The binder covers a surface of short strands, neighbouring loops and a small helix on a Thaumarchaeal output domain-containing protein from Hyphomicrobiales. This surface mixes hydrophobic side chains with acidic and basic ones. All structures and binding effects described here are computed, and none has been measured.

Target sequence: MQIEADQSVCPECGAARLVFSPVVHHMLCAYVGPQFDFAETPAGLTCPKCRRELRASEAEIVETSARCANCHAEMMVSPPAS

Starting antibody Fv: VH: QVQLKQSDAELVKPGASVKISCKASGYTFTYSFIHWVKQKPEQGLDWIGYITASSGKTKYNEKFKDKVTLTADKSSSTASMHLNSLTSEDSAVYFCKRLYRFIEYWGQGTTLTVSS VL: DILMTQSHKFMSTSVGDRVSITCKASQDVENTVAWYQQKPGRSPKVLIYSANIRQTGVPDRFTGSGSGTDFTLTISNVQSEDLTDYFCQQSYSAPSTFGVGTKLELK

Backbone model:
């Protein structure tokens, strides 16, 4: 499912509870997913696949994703139009 | 439903070049992270490299860096592998694969035969 | 490059048996090992990732274990459809590398 960058409501449930986050590539273990897949701890982000803490040089940001905080639907965000 | 459809089998002569394509469908984003793998009979699998479609960033196995060029076209959702100066050692089945989260999606494979 | 060694190219078993396929890394790869199944003419299918986590849809008779350098894929209650090829792969360090495979055959 794909939405526009300025969209404010969840297309699945209608709630205005979209949470946007980058899509992260953990280069050492090859995991690619939205940042909300990663466990947030005081030490930083932990990769859900290899379970190691990300170092800054190991993370690549590739796109933007969104999740509805109400129904937990997940979606990708189109690059902004001009 | 995510699918990776690879181009048809190729029979080519030594010294030629070939392009093997991998078209993604059922998924609308161009942030695809496409890996390529070579499989020769009884020799197992070799990782060739990957390309990030959105940025064009590539990483190659040093073994293949002078043989292979990876490209991606966001508008057609197609990743391509270009092999140059073909020899019989390049005869193999080539796979594209895409990892997203915990799911691996594989193309069906493209058989390349290099024969005089 | 990290070498992944599967010491047995062939292993014989019977339906209903328990079999263990081993893979040894030439250096510590922590838990960054996947196991694949491949049937003739087909693409590989991932069974296990992160050494011991079963991929969704994979029967629970497939179990992965190990860390560091020594890894094992165990198949309990072998079924006839399990009599095919199995590969390990490390993705700890580039280039990612594979074992040459172990073919599981009917005894």
């Amino acid at each position: 499912m794909q939405i526009e960058a300025d969209q404010s409501v969840c297309p699945e449930c209608g709630a205005a509870r979209l949470v946007f986050s980058p899509v992260v590539h953990h280069m050492l273990c090859a995991y690619v997913g939205p940042q909300f897949d990663f466990a947030e701890t005081p030490a930083g982000l932990t990769c859900p696949k290899c379970r190691r803490e990300l170092r800054a040089s190991e993370a690549e940001i590739v796109e933007t994703s969104a999740r509805c905080a109400n129904c937990h639907a997940e979606m990708m965000v189109s690059p902004p139009a001009s | 439903q995510v699918q990776l459809k690879q181009s048809d089998a190729e029979l080519v002569k030594p010294g030629a070049s070939v392009k093997i394509s991998c078209k993604a469908s059922g998924y609308t984003f161009t942030y695809s992270f496409i890996h390529w793998v070579k499989q020769k009979p009884e020799q197992g699998l070799d990782w060739i490299g990957y390309i990030t479609a959105s940025s064009g960033k590539t990483k190659y196995n040093e073994k293949f860096k002078d043989k292979v060029t990876l490209t991606a076209d966001k508008s057609s959702s197609t990743a391509s592998m270009h092999l140059n100066s073909l020899t019989s050692e390049d005869s193999a089945v080539y796979f594209c694969k895409r990892l997203y989260r915990f799911i691996e999606y594989w193309g069906q494979g493209t058989t390349l035969t290099v024969s005089s | 490059d990290i070498l992944m060694t599967q010491s047995h190219k062939f292993m014989s078993t019977s339906v209903g048996d328990r079999v263990s396929i081993t893979c040894k890394a030439s250096q510590d790869v922590e838990n960054t090992v996947a196991w694949y199944q491949q049937k003739p003419g087909r693409s590989p299918k991932v069974l296990i990732y992160s050494a011991n986590i079963r991929q969704t849809g994979v029967p629970d008779r497939f179990t992965g274990s190990g860390s560091g350098t020594d890894f094992t894929l165990t198949i309990s209650n072998v079924q006839s459809e399990d009599l095919t090829d199995y590969f390990c792969q490390q993705s700890y360090s580039a280039p990612s590398t594979f074992g040459v495979g172990t073919k599981l055959e009917l005894k």

Residues are numbered sequentially along each chain, not by an antibody numbering scheme. Each candidate is compared with the template, the best design so far, which is initially the starting Fv.

## Candidate 1

What happens when heavy-chain Tyr31 to Asn is paired with heavy-chain Arg101 to Ser? The tyrosine rests against target Glu63 and Met76. The arginine, in CDR-H3, lies against target Tyr31 and Pro34, forms a backbone-to-backbone hydrogen bond with Val32, and makes salt bridges to Asp37 and Glu74.

Result: Predicted affinity decreases, and the complex cannot be modelled reliably. Serine cannot replace the salt bridges, a likely cause, although both mutations may contribute.

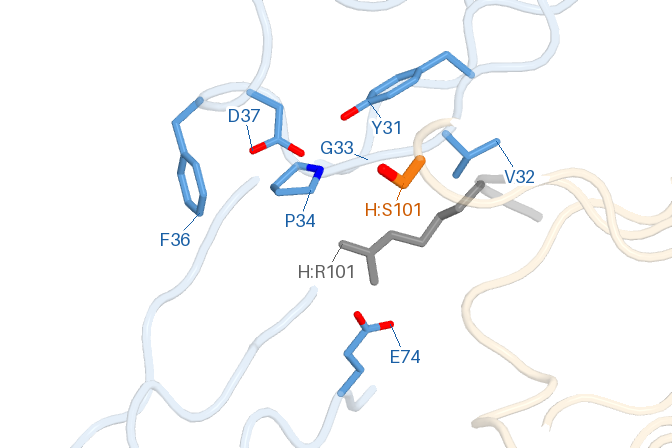
Heavy-chain Arg101 to Ser near target Tyr31, Val32, Asp37 and Glu74, with the old side chain gray, the new one orange and target residues blue. Here and below, any dashes link polar atoms that lie close in one sampled model; a bond that most other predictions lack is treated as absent in the text.

## Candidate 2

How do heavy-chain Tyr50 to Leu, heavy-chain Phe102 to Pro and light-chain Ile53 to Leu fare together? Tyr50 contacts target His25, Phe102 meets target Tyr31, Pro48 and Lys49, and Ile53 grazes target Arg51.

Result: The trio is predicted to be damaging and yields no dependable binding geometry. Losing two aromatic rings may matter, and proline could distort CDR-H3, but these effects cannot be separated.

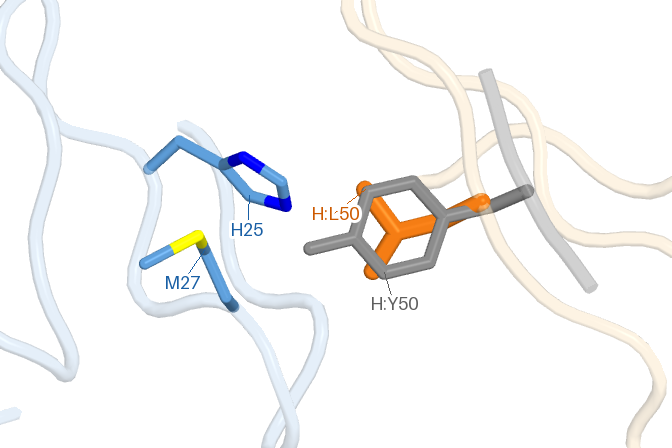
Heavy-chain Tyr50 to Leu beside target His25 and Met27.

## Candidate 3

What follows from heavy-chain Thr28 to Ser and Tyr31 to Pro? These CDR-H1 residues respectively brush target Gln2 and lean on target Glu63 and Met76.

Result: Predicted affinity is about level, so the template stays. Ser28 still brushes Gln2, while Pro31 keeps both contacts and adds target Val23. Heavy-chain Tyr100 also reaches Met76. Proline's compact ring apparently supplies enough nonpolar surface here.

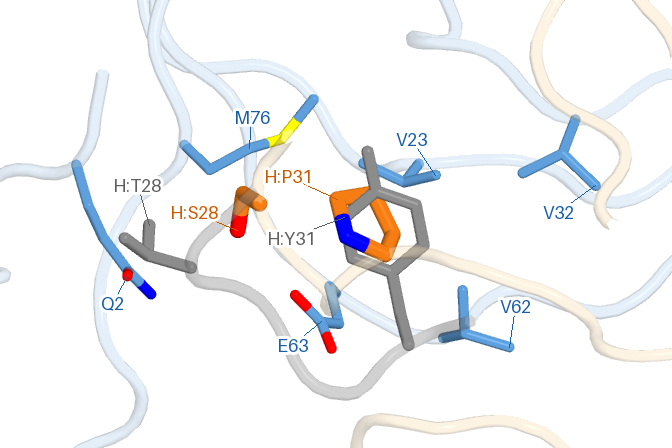
Heavy-chain Tyr31 to Pro and Thr28 to Ser, with target Gln2, Val23, Glu63 and Met76.

## Candidate 4

What does heavy-chain Arg101 to Ala do alone? The arginine spans target Tyr31, Val32 and Pro34 and pairs with Asp37 and Glu74.

Result: There is a large predicted loss, with no trustworthy placement of the binder. This time the mutation is isolated. Alanine could still form a backbone hydrogen bond, so the missing charge and long side chain are the probable explanation.

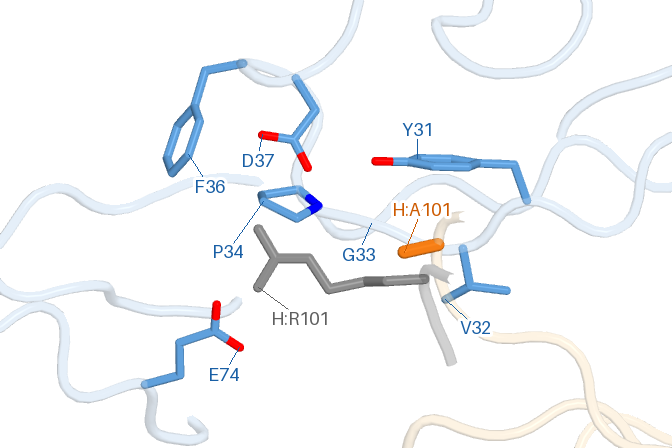
Heavy-chain Arg101 to Ala among target Tyr31, Pro34, Asp37 and Glu74.

## Candidate 5

What comes of heavy-chain Leu99 to Val with light-chain Tyr92 to Asn? The leucine touches target Ala30, and the CDR-L3 tyrosine lies along target Arg52.

Result: Both are predicted to be tolerated, without displacing the template. Val99 keeps Ala30, but Asn92 only skims Arg52 and nearby residues, and light-chain Glu30 loses its salt bridge to Arg52. New contacts may compensate: heavy-chain His35 meets target Ala30, and light-chain Thr32 meets target Cys50.

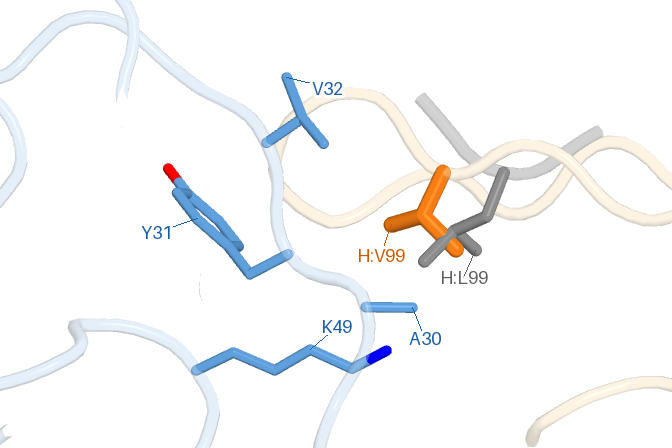
Heavy-chain Leu99 to Val near target Ala30, Tyr31, Val32 and Lys49.

## Candidate 6

How does heavy-chain Tyr31 to Ala combine with light-chain Thr32 to Val? The tyrosine covers target Glu63 and Met76, while the CDR-L1 threonine has marginal contact with target Arg52.

Result: No clear predicted gain or loss emerges. Ala31 retains only Met76, and the new valine remains marginal at Arg52. Heavy-chain Thr52, Lys57 and Tyr100 settle against target Val62, Glu60 and Met76 respectively, perhaps making up for the missing ring.

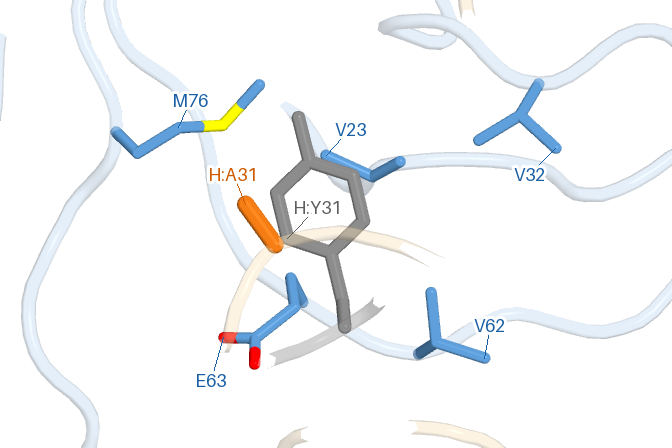
Heavy-chain Tyr31 to Ala with target Val23, Glu63 and Met76.

## Candidate 7

What is the effect of heavy-chain Lys57 to Thr? This CDR-H2 lysine forms a salt bridge with target Glu60.

Result: Predicted affinity holds roughly steady, although Thr57 has no lasting contact with the target. Exposed salt bridges often contribute little because water competes for both charges, which may be the case here.

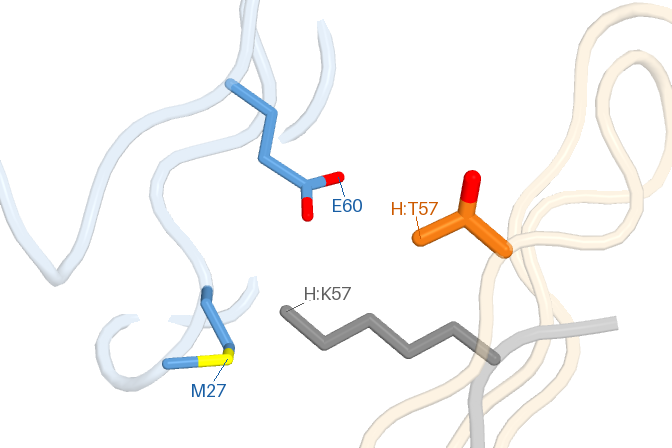
Heavy-chain Lys57 to Thr near target Met27 and Glu60.

## Candidate 8

What if heavy-chain Thr28 to Ser and Lys57 to Thr accompany light-chain Glu30 to Gly? Thr28 grazes target Gln2, while Lys57 and Glu30 form salt bridges with target Glu60 and Arg52.

Result: The set is predicted to be tolerated but is not adopted. Ser28 lightly touches target Met1 and Gln2, Thr57 skims Glu60, and Gly30 makes no persistent contact. Both salt bridges therefore seem dispensable.

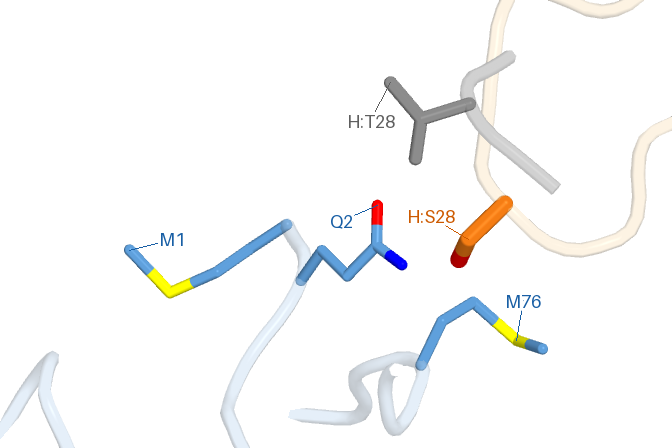
Heavy-chain Thr28 to Ser beside target Met1, Gln2 and Met76.

## Candidate 9

Where do heavy-chain Thr28 to Ser, heavy-chain Arg101 to Val and light-chain Glu30 to Asp lead? Thr28 brushes target Gln2, Arg101 pairs with target Asp37 and Glu74, and Glu30 pairs with target Arg52.

Result: Predicted affinity decreases sharply, and the binder's position becomes uncertain. Candidate 8 tolerates Ser28 and a more drastic change at Glu30, so suspicion falls on Val101, which is short and uncharged.

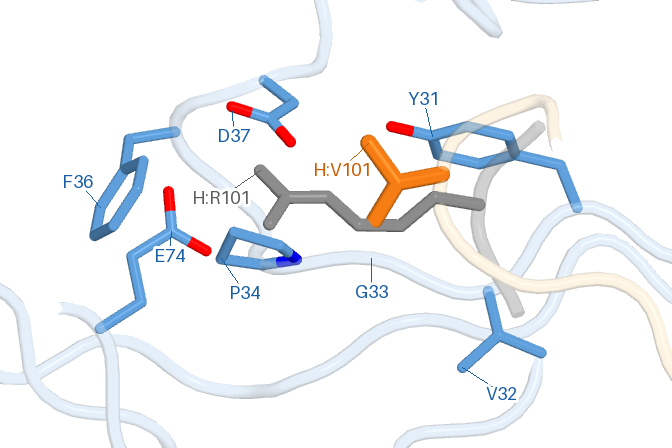
Heavy-chain Arg101 to Val amid target Tyr31, Pro34, Asp37 and Glu74.

## Candidate 10

What do heavy-chain Phe29 to Ala and Phe102 to Tyr bring? Phe29 has no stable target contact, whereas Phe102 sits against target Tyr31, Pro48 and Lys49.

Result: Predicted affinity is essentially unchanged. Ala29 also stays clear of the target. Tyr102 keeps Tyr31 and Lys49 and hydrogen-bonds to the Pro48 backbone. The retained ring probably does the same job, and the extra bond brings no evident benefit in this pair.

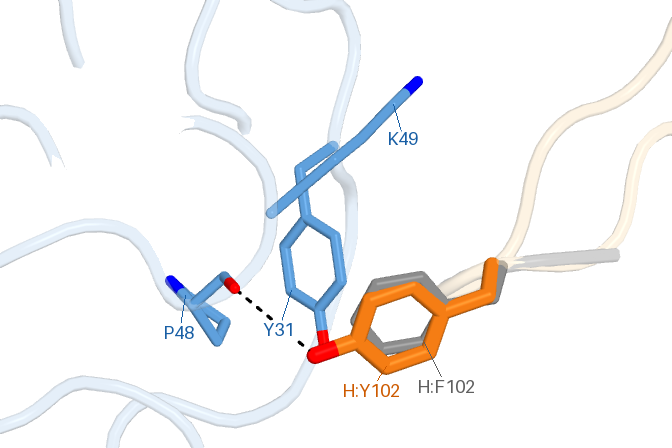
Heavy-chain Phe102 to Tyr with target Tyr31, Pro48 and Lys49.

## Candidate 11

How does the interface respond to heavy-chain Ser55 to Thr and light-chain Tyr49 to Asn? The serine makes no regular target contact, and the framework tyrosine rests on target Lys49.

Result: These mutations are predicted to be tolerated, leaving the starting Fv as template. Thr55 remains unengaged and Asn49 still meets Lys49, suggesting that this contact needs no aromatic ring.

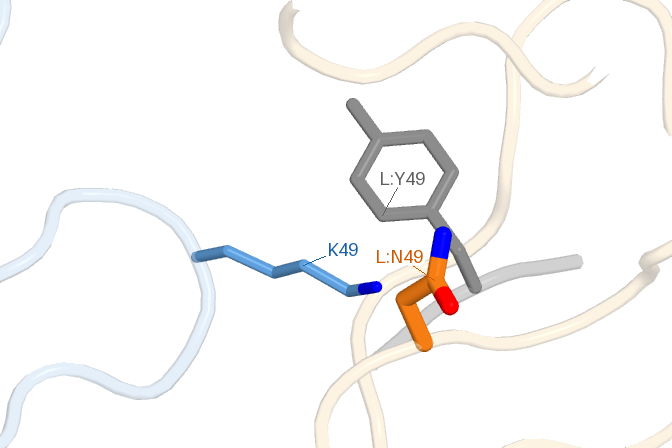
Light-chain Tyr49 to Asn beside target Lys49.

## Candidate 12

What happens with heavy-chain Phe33 to Leu and Lys57 to Thr? The CDR-H1 phenylalanine contacts target His25 and Val32, and the lysine pairs with target Glu60.

Result: Predicted affinity increases, and both mutations enter the template. Leu33 keeps the same partners, while Thr57 only grazes Glu60. Since Thr57 alone is neutral, the benefit probably comes from Leu33 or the combination. Leucine may fit more comfortably, though the contacts do not show why.

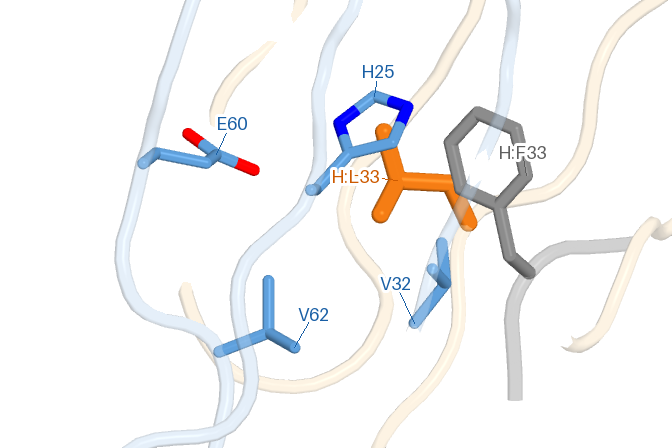
Heavy-chain Phe33 to Leu near target His25, Val32, Glu60 and Val62.

## Candidate 13

What does heavy-chain Tyr50 to Trp change? This CDR-H2 tyrosine lies against target His25.

Result: The mutation is predicted to be advantageous and is carried forward. Trp50 keeps His25 and extends to target Met27. Its broader ring likely buries more nonpolar surface, outweighing a lost hydrogen bond between light-chain Ser50 and the target Lys49 backbone.

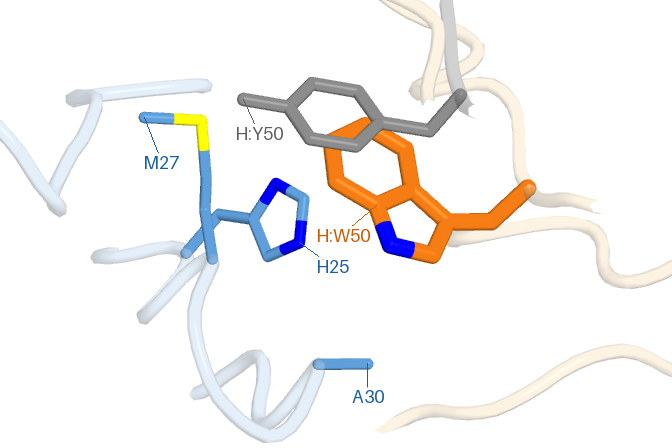
Heavy-chain Tyr50 to Trp with target His25, Met27 and Ala30.

## Candidate 14

How does heavy-chain Ser54 to Gly fare? In the current template, this CDR-H2 serine hydrogen-bonds to the backbone of target Val62.

Result: A predicted loss follows, so serine stays. Gly54 instead makes a backbone hydrogen bond to target Glu63. That appears a poor trade, perhaps because glycine lacks the hydroxyl and loosens the loop.

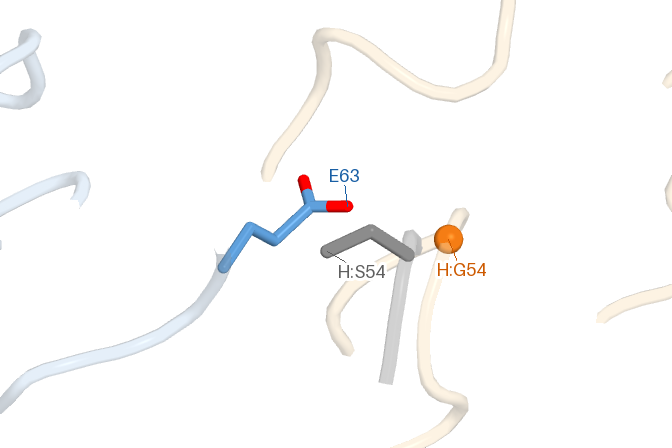
Heavy-chain Ser54 to Gly near target Glu63, with the old binder superimposed on the new pose.

## Candidate 15

What comes of light-chain Thr32 to Val, Ile53 to Thr and Ser93 to Ile? Thr32 now touches target Lys49, Ile53 has no consistent contact, and Ser93 skims target Leu28 and Arg52.

Result: The three give a predicted gain and join the template. The valine contacts both Lys49 and target Cys50, Thr53 stays unengaged, and Ile93 brushes Arg52. Better nonpolar contact by the valine is plausible, but it is never tested alone, and candidate 6 includes it without benefit.

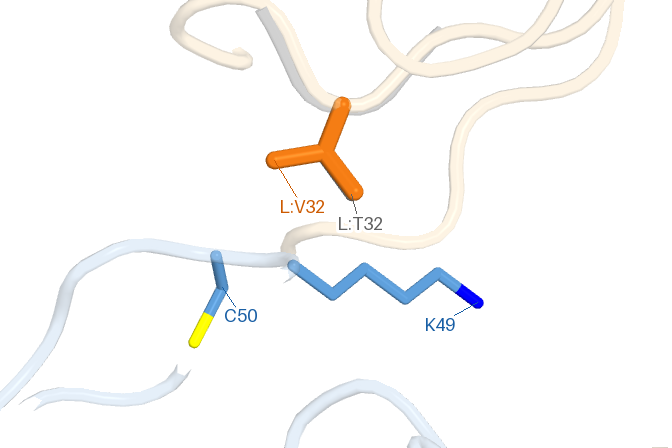
Light-chain Thr32 to Val beside target Lys49 and Cys50.

## Candidate 16

What do light-chain Asn52 to Ser and Ala94 to Met do? The asparagine has no sustained target contact, and the alanine just reaches target Leu28.

Result: Predicted affinity stays about the same, and neither mutation is kept. Ser52 remains unengaged, and Met94 only grazes target Met27 and Leu28, probably too lightly to matter.

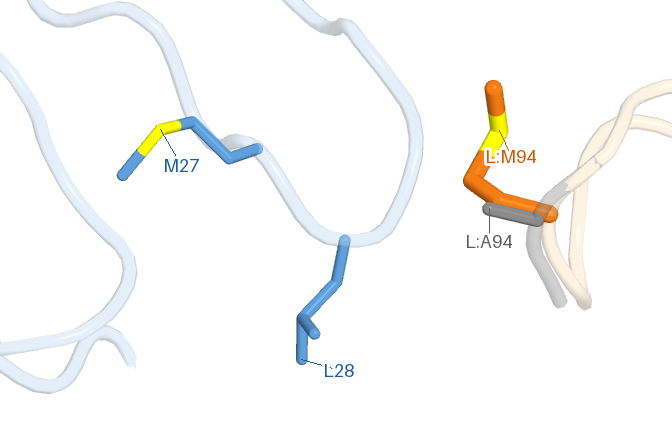
Light-chain Ala94 to Met near target Met27 and Leu28.

## The final design

Candidate 15 is the best overall, with a large predicted gain over the start and a moderately confident modelled interface. It carries heavy-chain Leu33, Trp50 and Thr57, and light-chain Val32, Thr53 and Ile93.

Final sequence: VH: QVQLKQSDAELVKPGASVKISCKASGYTFTYSLIHWVKQKPEQGLDWIGWITASSGTTKYNEKFKDKVTLTADKSSSTASMHLNSLTSEDSAVYFCKRLYRFIEYWGQGTTLTVSS VL: DILMTQSHKFMSTSVGDRVSITCKASQDVENVVAWYQQKPGRSPKVLIYSANTRQTGVPDRFTGSGSGTDFTLTISNVQSEDLTDYFCQQSYIAPSTFGVGTKLELK

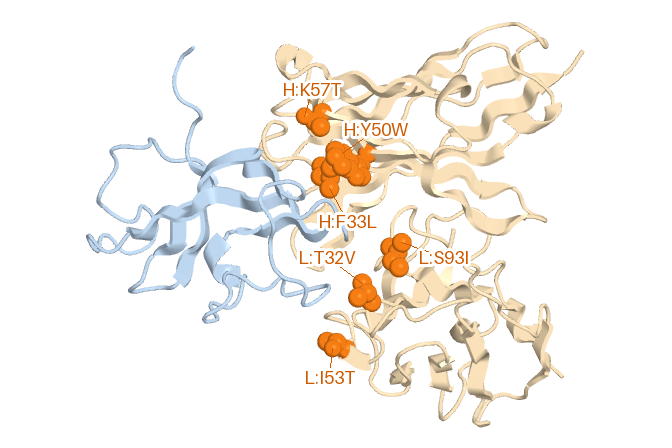
The whole final complex, with the target pale blue, the binder pale orange and side chains that differ from the start as orange spheres.

## What this target wants

Above all, the predictions favor heavy-chain Arg101, whose long, positive side chain reaches target Asp37 and Glu74 despite the nearby like charge of target Arg67. Flanking it, heavy-chain Tyr100 covers target Val32, Gly33 and Met76, while phenylalanine or tyrosine at position 102 meets target Tyr31 and Lys49.

Around target His25, they favor leucine at heavy-chain 33 and a broad tryptophan at heavy-chain 50 that also reaches Met27. Heavy-chain Ser54 supplies a hydrogen bond to the target Val62 backbone. More tentatively, a small hydrophobic residue at light-chain 32 suits target Lys49 and Cys50.

Heavy-chain 31 accepts smaller nonpolar residues, and the salt bridges to target Glu60 and Arg52 appear optional. The predictions argue against short, uncharged replacements for heavy-chain Arg101, glycine at heavy-chain 54, and the combination that removes the aromatic rings at heavy-chain 50 and 102.